# Refining a minibinder against a Burkholderia surface adhesin

The target, a surface-adhesin E family protein from Burkholderia gladioli: MDLSQRCAAFALMGLASTVASAANWQPVDTVEADGIHFFVDRASLVKNGPFTKVWVKANADRVQRYSTPDGPRFYHSAISQYLFKCGAGQVAIAQSVTYSDLDGGGTPIDNVKYPAPEHDLAETVPGSVGDGLLKFVCAR

The starting design, a 65-residue minibinder: MSAIEELVSKVKFEMPMVADEDDREKLEDELEELFEEIKKNPDGEEAKKLLKKLERRVFRLMRKN

Computed backbone of the complex, before any changes:
């Protein structure tokens, strides 16, 4: 095997390493919501002290309506950064982006950032969507 | 952030966590009507009272699943 073949192989392995940050959407089987399917991006998971941040995708089978002071808006998917305090069973949202198509496709509709989400942490409601996400994300 | 804005933020965060789609749609209808009340009387006590009632209903509906 000549030197150029060995260099090419190492370069490809190096490039594969540099794309390790690609999204890794895992379906959440601990969540039951009518017509909305949740996925956790395991590649985005970051632990910082007692806190865990992770991006969550919600795909709706049908366009969903939500109310704003300026009238109703519509989305097909949402990609949100969740904050969990696993030891306390608590959840909050740090950011939420709504999209006009599935999988964060189409046009972004809203992008809401919460400046101090640790102040919004609340215990999950047993059996709720938030509880299912917490169980999935905080599992050992 | 005003007390009204805080209550609205709480309700909007919690609504997607209601599993039943018909319940979510009814809750969004109620919130839409509440925004009309808020326009009439910003920071009014009636709007706060209705928002607190709506939040309790959202919480109850989350437990229904």

The site centred on the target strand from Q64 to S67, which lay against helix 2 of the binder. The binder loop before that helix met target D34, helix 1 reached target A92, I93 and V129, and helix 3 rested on target V125.

All structures were computed rather than measured, as was every judgement of whether binding rose, fell or held. Each trial made one or two replacements in the running best, initially the starting design.

## Around target D34

The first trial made R24F in helix 2. The arginine had hydrogen-bonded to target Q64 and the backbone of target D34, while packing on target I36. The prediction was a large regression from the running best. No reliable bound arrangement emerged, probably because phenylalanine can pack but cannot donate those hydrogen bonds.

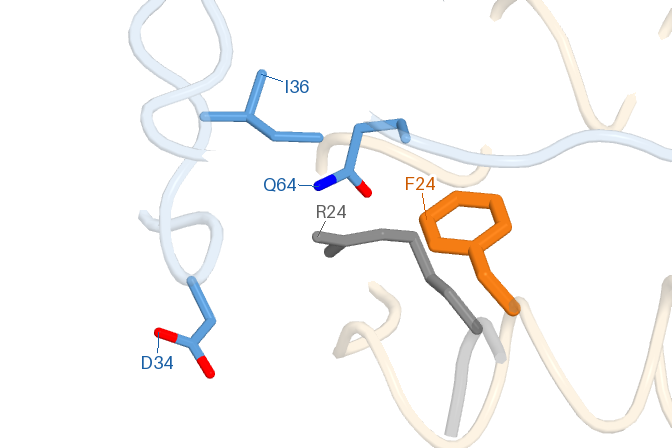
R24F near target D34, I36 and Q64, with the old side chain gray, the new one orange and target residues blue. The close-ups each come from a single predicted structure, whose polar contacts are dashed; the description keeps to bonds found in a majority of the models.

Next came A19V, in the loop, where alanine shared a backbone-to-backbone hydrogen bond with target D34. This pushed predicted binding sharply downward, and the binder's placement became uncertain. A backbone bond needs a close approach, which a larger side chain may have obstructed.

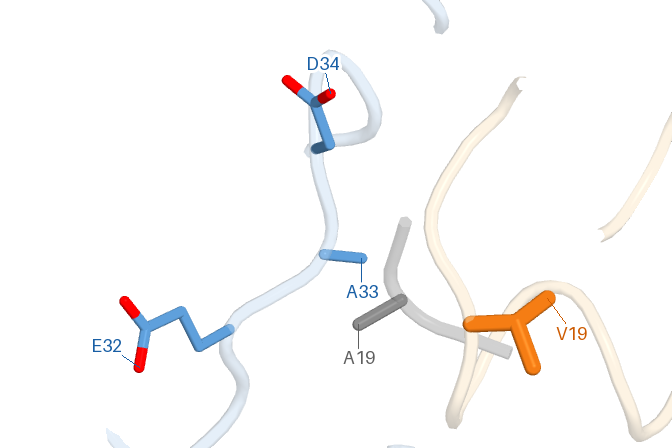
A19V beside target E32, A33 and D34.

## Along target R65 to P69

D29E and F35N were tried together in helix 2. D29 had formed a salt bridge with target R65, and F35 had packed on target S67, T68 and P69. The variant was expected to bind far less tightly than the running best. It had no dependable docked structure. The longer acid may have misaligned the bridge, or the small amide may have covered too little surface.

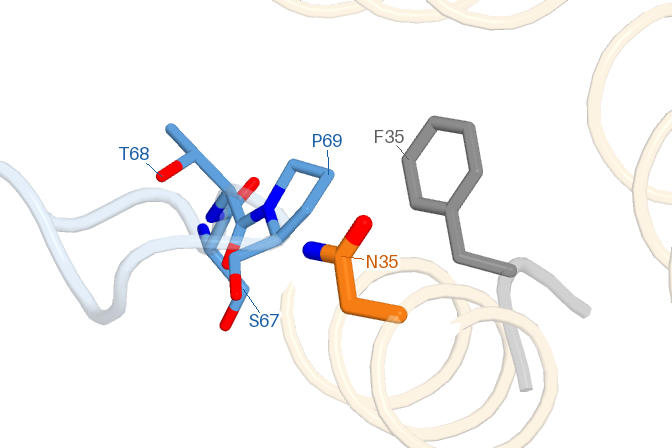
F35N with target S67, T68 and P69.

Another helix 2 pair was E32D and F35Y. Binder E32 also formed a salt bridge with target R65, while F35 lay across target S67 to P69. The computed consequence for complex formation was a gain. D32 kept the bridge and added a hydrogen bond to target S67, and Y35 preserved the ring's packing. The shorter acid may have suited both polar partners, although neither replacement was tested alone. Both were carried forward.

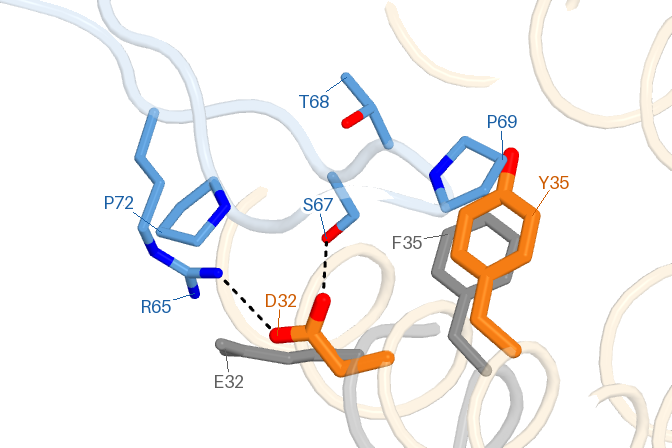
F35Y and E32D near target R65, S67, T68 and P69.

E25L and L31M followed in the same helix. E25 had a backbone hydrogen bond to target R65, and L31 packed on target S67. With this pair, predicted binding held about steady. L25 packed on R65 in place of the bond, and M31 still lay against S67, suggesting some tolerance at both positions. The running best was unchanged.

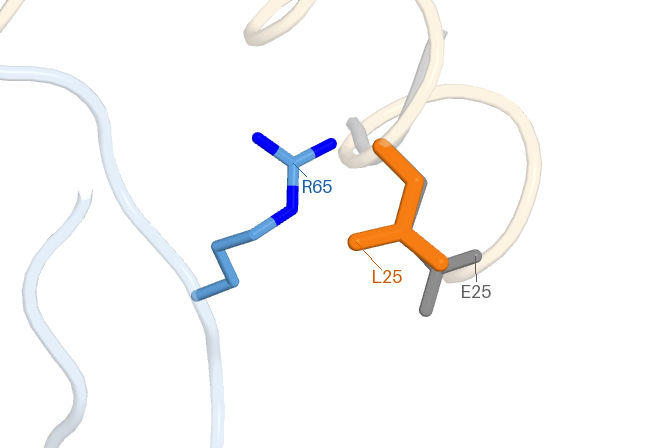
E25L beside target R65.

The next trial combined E25K, again at the backbone contact with target R65, and E28Q. E28 had packed on target R65 and Y66 and hydrogen-bonded to both the side chain and backbone of target S67. Relative to the running best, predicted affinity was greatly lowered, and no convincing complex formed in the model. Lysine may have been repelled by R65, or glutamine may have disrupted the S67 bonds; the pairing left this open.

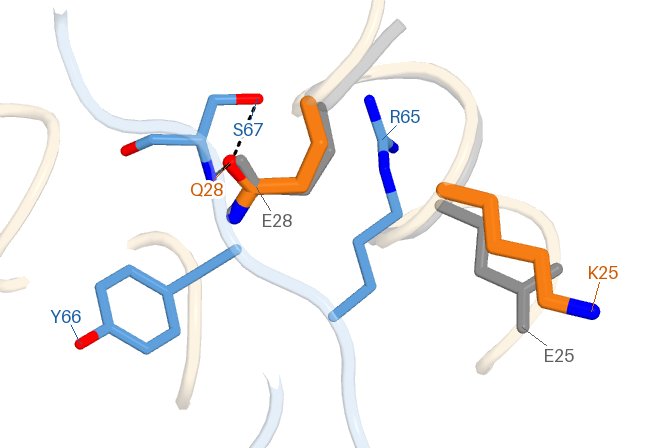
E28Q and E25K with target R65, Y66 and S67.

## The patches at target V125, A33 and Y114

L31R in helix 2 was paired with M62N in helix 3. The leucine had rested on target S67 and the methionine on target V125. The computed result was a steep regression from the running best, with no trustworthy placement. Both replacements made a hydrophobic contact polar, so either could have been responsible.

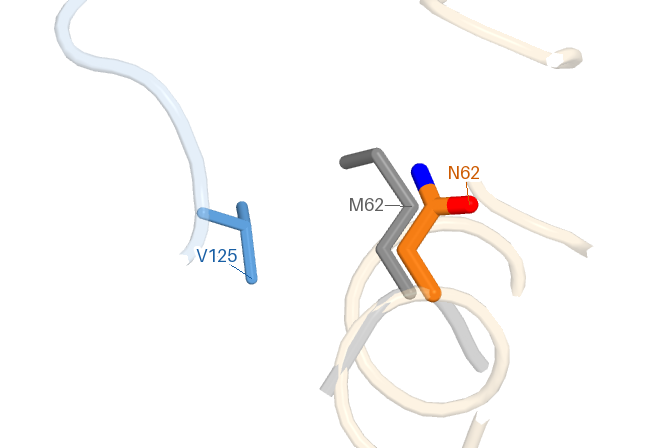
M62N beside target V125.

A19H returned to the loop alanine, which in the running best packed on target A33 and kept its backbone bond to target D34. It drove modelled binding far downward. The bound arrangement was unresolved, as with valine, supporting the inference that there was little room here.

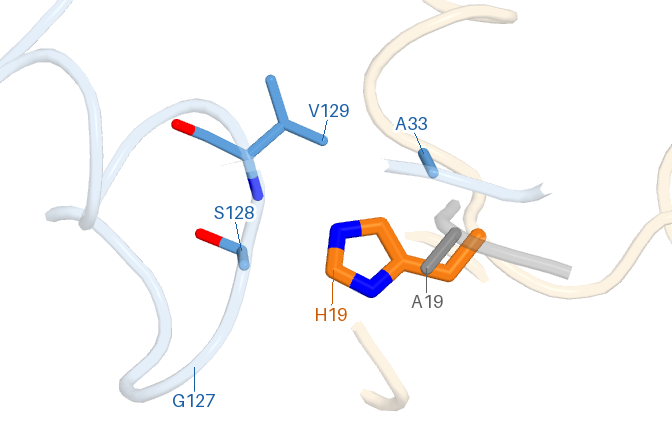
A19H near target A33, G127, S128 and V129.

S9A altered a helix 1 serine that only grazed target Y114. This variant was predicted to bind much less tightly than the running best. It could not be placed with confidence, and so faint an original contact did not explain the result.

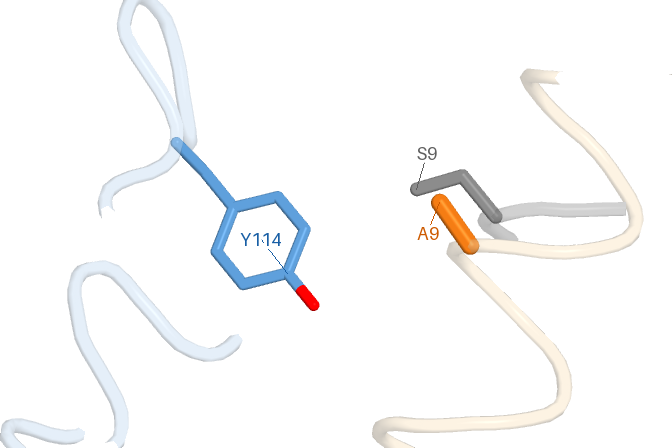
S9A beside target Y114.

## The polar and packing contacts of helix 2

E21N replaced a glutamate that formed a salt bridge with target R62 and a hydrogen bond with target Q64. For complex formation, the prediction was a loss. N21 made neither interaction and packed on target D34 instead. Binder N65 gained a backbone bond to target S128, but the K12 bond to target S67, the E25 bond to target R65 and the M17 packing on target G130 disappeared. The shorter, neutral side chain probably let the interface shift.

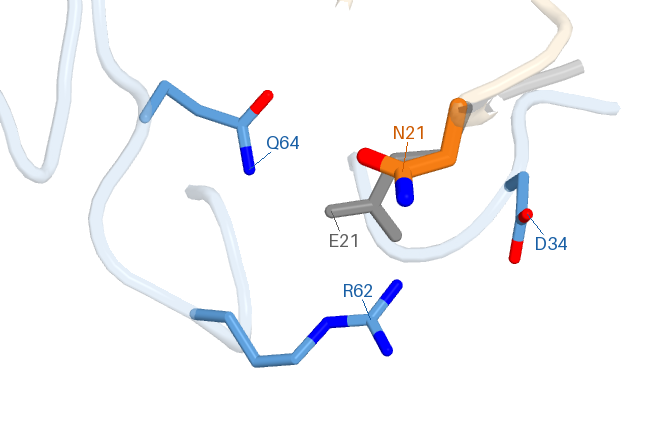
E21N with target D34, R62 and Q64.

E25Q revisited the backbone contact with target R65. With this replacement, computed binding stayed about level. Q25 retained that bond and added hydrogen bonds to the arginine's backbone and side chain. The negative charge thus seemed dispensable, and the extra bonds brought no evident benefit. Q25 was not carried forward.

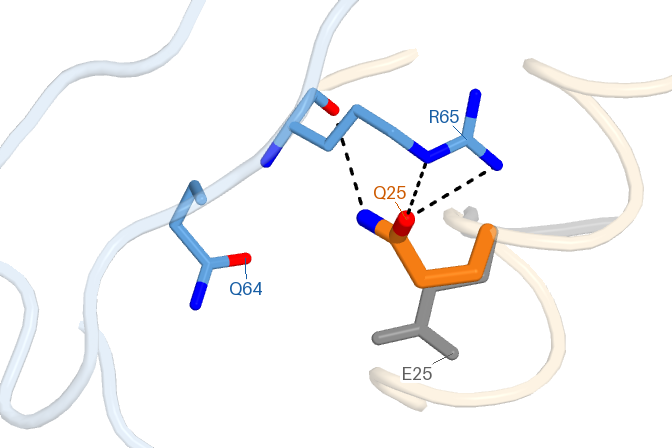
Q25, from the E25Q replacement, near target Q64 and R65.

Y35T exchanged the ring lying on target S67, T68 and P69 for a small, branched side chain. Predicted affinity was markedly lowered relative to the running best, and the docking became unreliable. Rings stack well against proline, and both phenylalanine and tyrosine had covered this patch. Threonine, like asparagine earlier, was probably too small.

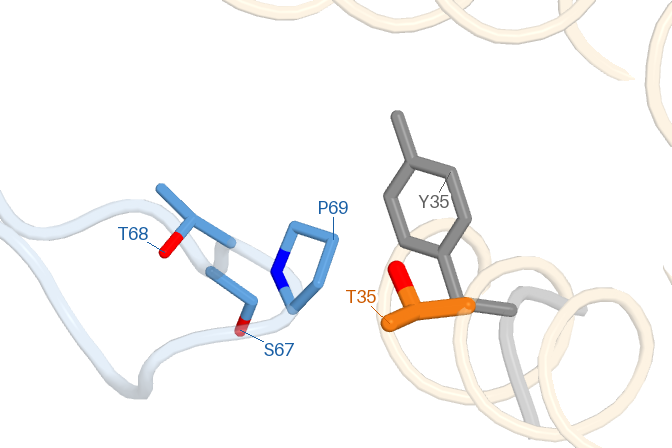
Y35T with target S67, T68 and P69.

R24I again replaced the arginine that touched target I36 and hydrogen-bonded to target D34 and Q64. The modelled outcome was a major regression from the running best, without a settled binding position. Aliphatic and aromatic substitutes had now fared alike, suggesting that packing could not stand in for arginine's polar tip.

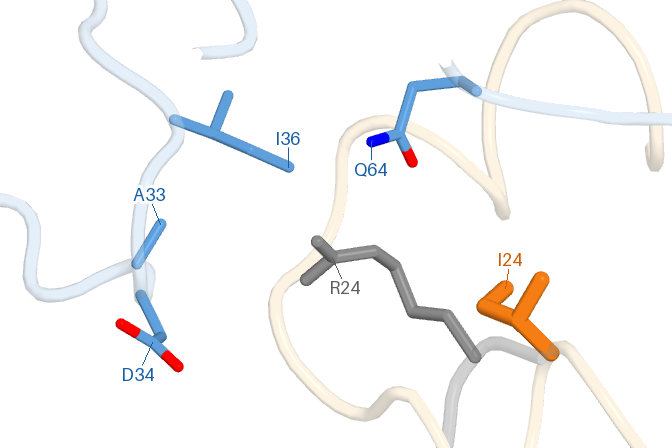
R24I near target A33, D34, I36 and Q64.

## Helix 1 and the margins of the site

K12E in helix 1 was combined with D29E in helix 2. K12 had donated a hydrogen bond to the backbone of target S67, and D29 had paired with target R65. Together they sent predicted binding steeply downward, leaving the complex ill-defined. Glutamate cannot donate lysine's bond, but D29E had also appeared in an earlier losing pair, so the cause remained ambiguous.

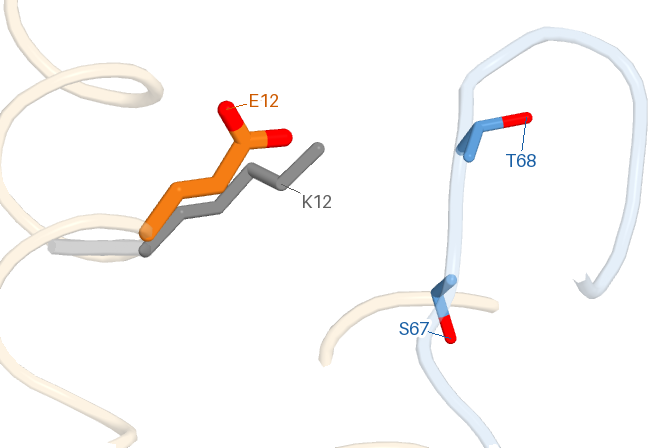
K12E near target S67 and T68.

S9L changed the serine at the edge of target Y114. The variant was expected to bind more tightly than the running best. L9 packed on Y114 and made a backbone hydrogen bond to it, although binder F13 lost its packing on target A92. Leucine plausibly reached an aromatic surface that serine and alanine were too short to cover. It was carried forward.

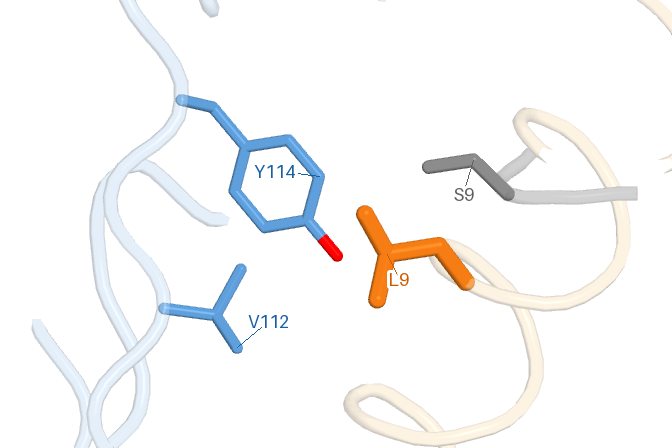
S9L near target V112 and Y114.

L9F then replaced that leucine, with its packing and backbone bond to target Y114. The predicted consequence for the complex was a heavy loss. No credible placement was found, perhaps because the rigid ring was too bulky where leucine had fitted.

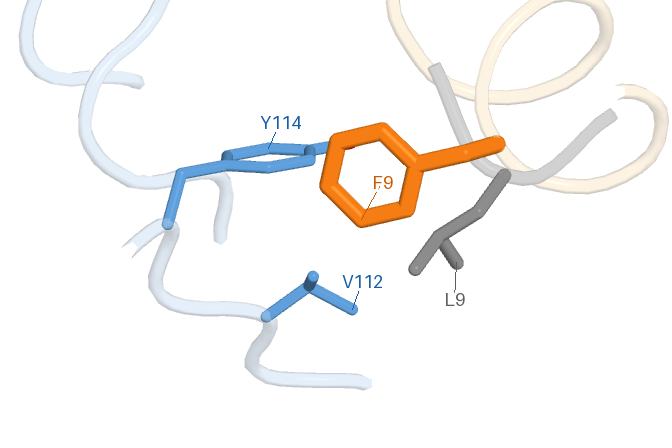
L9F near target V112 and Y114.

K26E reversed the charge of a helix 2 residue that had no consistent contact with the target. With it, modelled binding weakened drastically, and the binder's position became doubtful. Contacts offered no explanation, though another acid in an already acidic stretch might have destabilised the helix.

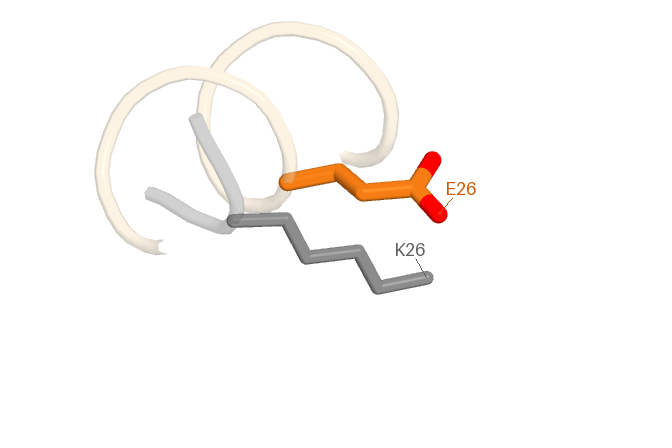
K26E, with no target residue close enough to be drawn.

P16S replaced a helix 1 proline that lightly brushed target A33, I36, F38 and Y75. Relative to the running best, predicted affinity was greatly raised. S16 itself only skimmed target V129, but other contacts appeared: binder F13 packed on target A92 again, M17 made a backbone-to-backbone bond with target V129, and R63 packed on target V125. Proline constrains a helix and lacks a backbone NH, so its removal may have let neighbouring residues seat better. S16 was carried forward.

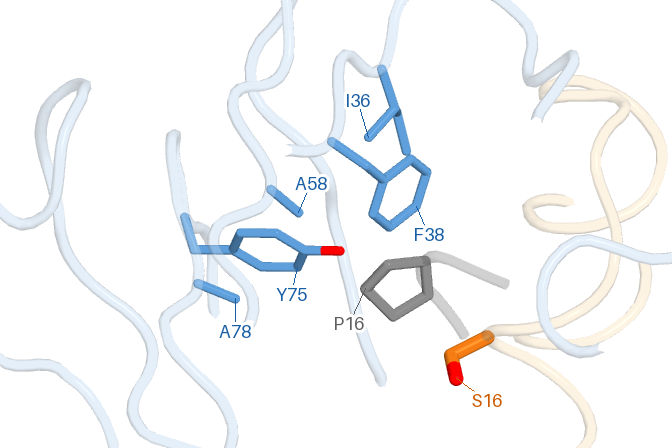
P16S near target I36, F38 and Y75.

R63K changed the helix 3 arginine that packed on target V125. The prediction was a severe regression from the running best, with no secure bound structure. Since the charge was preserved, arginine's broad, flat end may have mattered for packing.

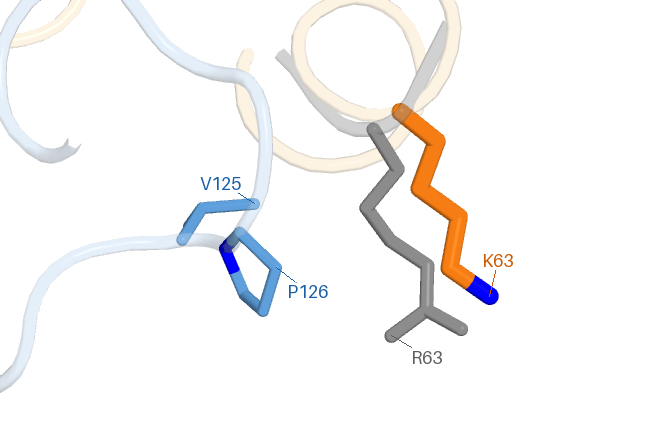
R63K near target V125 and P126.

## The whole interface

The overall best carried S9L, P16S, E32D and F35Y. It was predicted to bind far better than the starting design, through a confidently modelled interface.

Its sequence: MSAIEELVLKVKFEMSMVADEDDREKLEDELDELYEEIKKNPDGEEAKKLLKKLERRVFRLMRKN

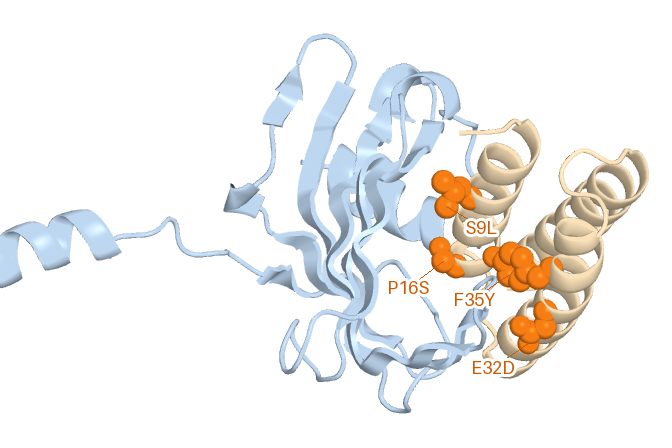
The final complex, with the target pale blue, the binder pale orange and the side chains that differ from the start as orange spheres.

The predictions favored a polar helix 2 face, with an acid at binder position 21 for target R62 and Q64, and arginine at 24 for target Q64 and I36. Binder K12, E28, D29 and D32 served target R65 and S67, though each was changed only in pairs. Position 25 accepted glutamine without predicted gain.

Around this centre, they favored closely fitted packing: an aromatic ring at binder position 35 over target S67 to P69, leucine at 9 against target Y114, alanine at 19 beside target A33 and D34, and arginine at 63 on target V125. Serine was preferred to proline at 16. Binder F13, M17 and F59 added hydrophobic contacts but were never varied.

The predictions argued against bulk at binder position 19, hydrophobic substitutes at 24, small polar residues at 35, and alanine or phenylalanine at 9. Even the conservative R63K and the non-contacting K26E carried large predicted penalties.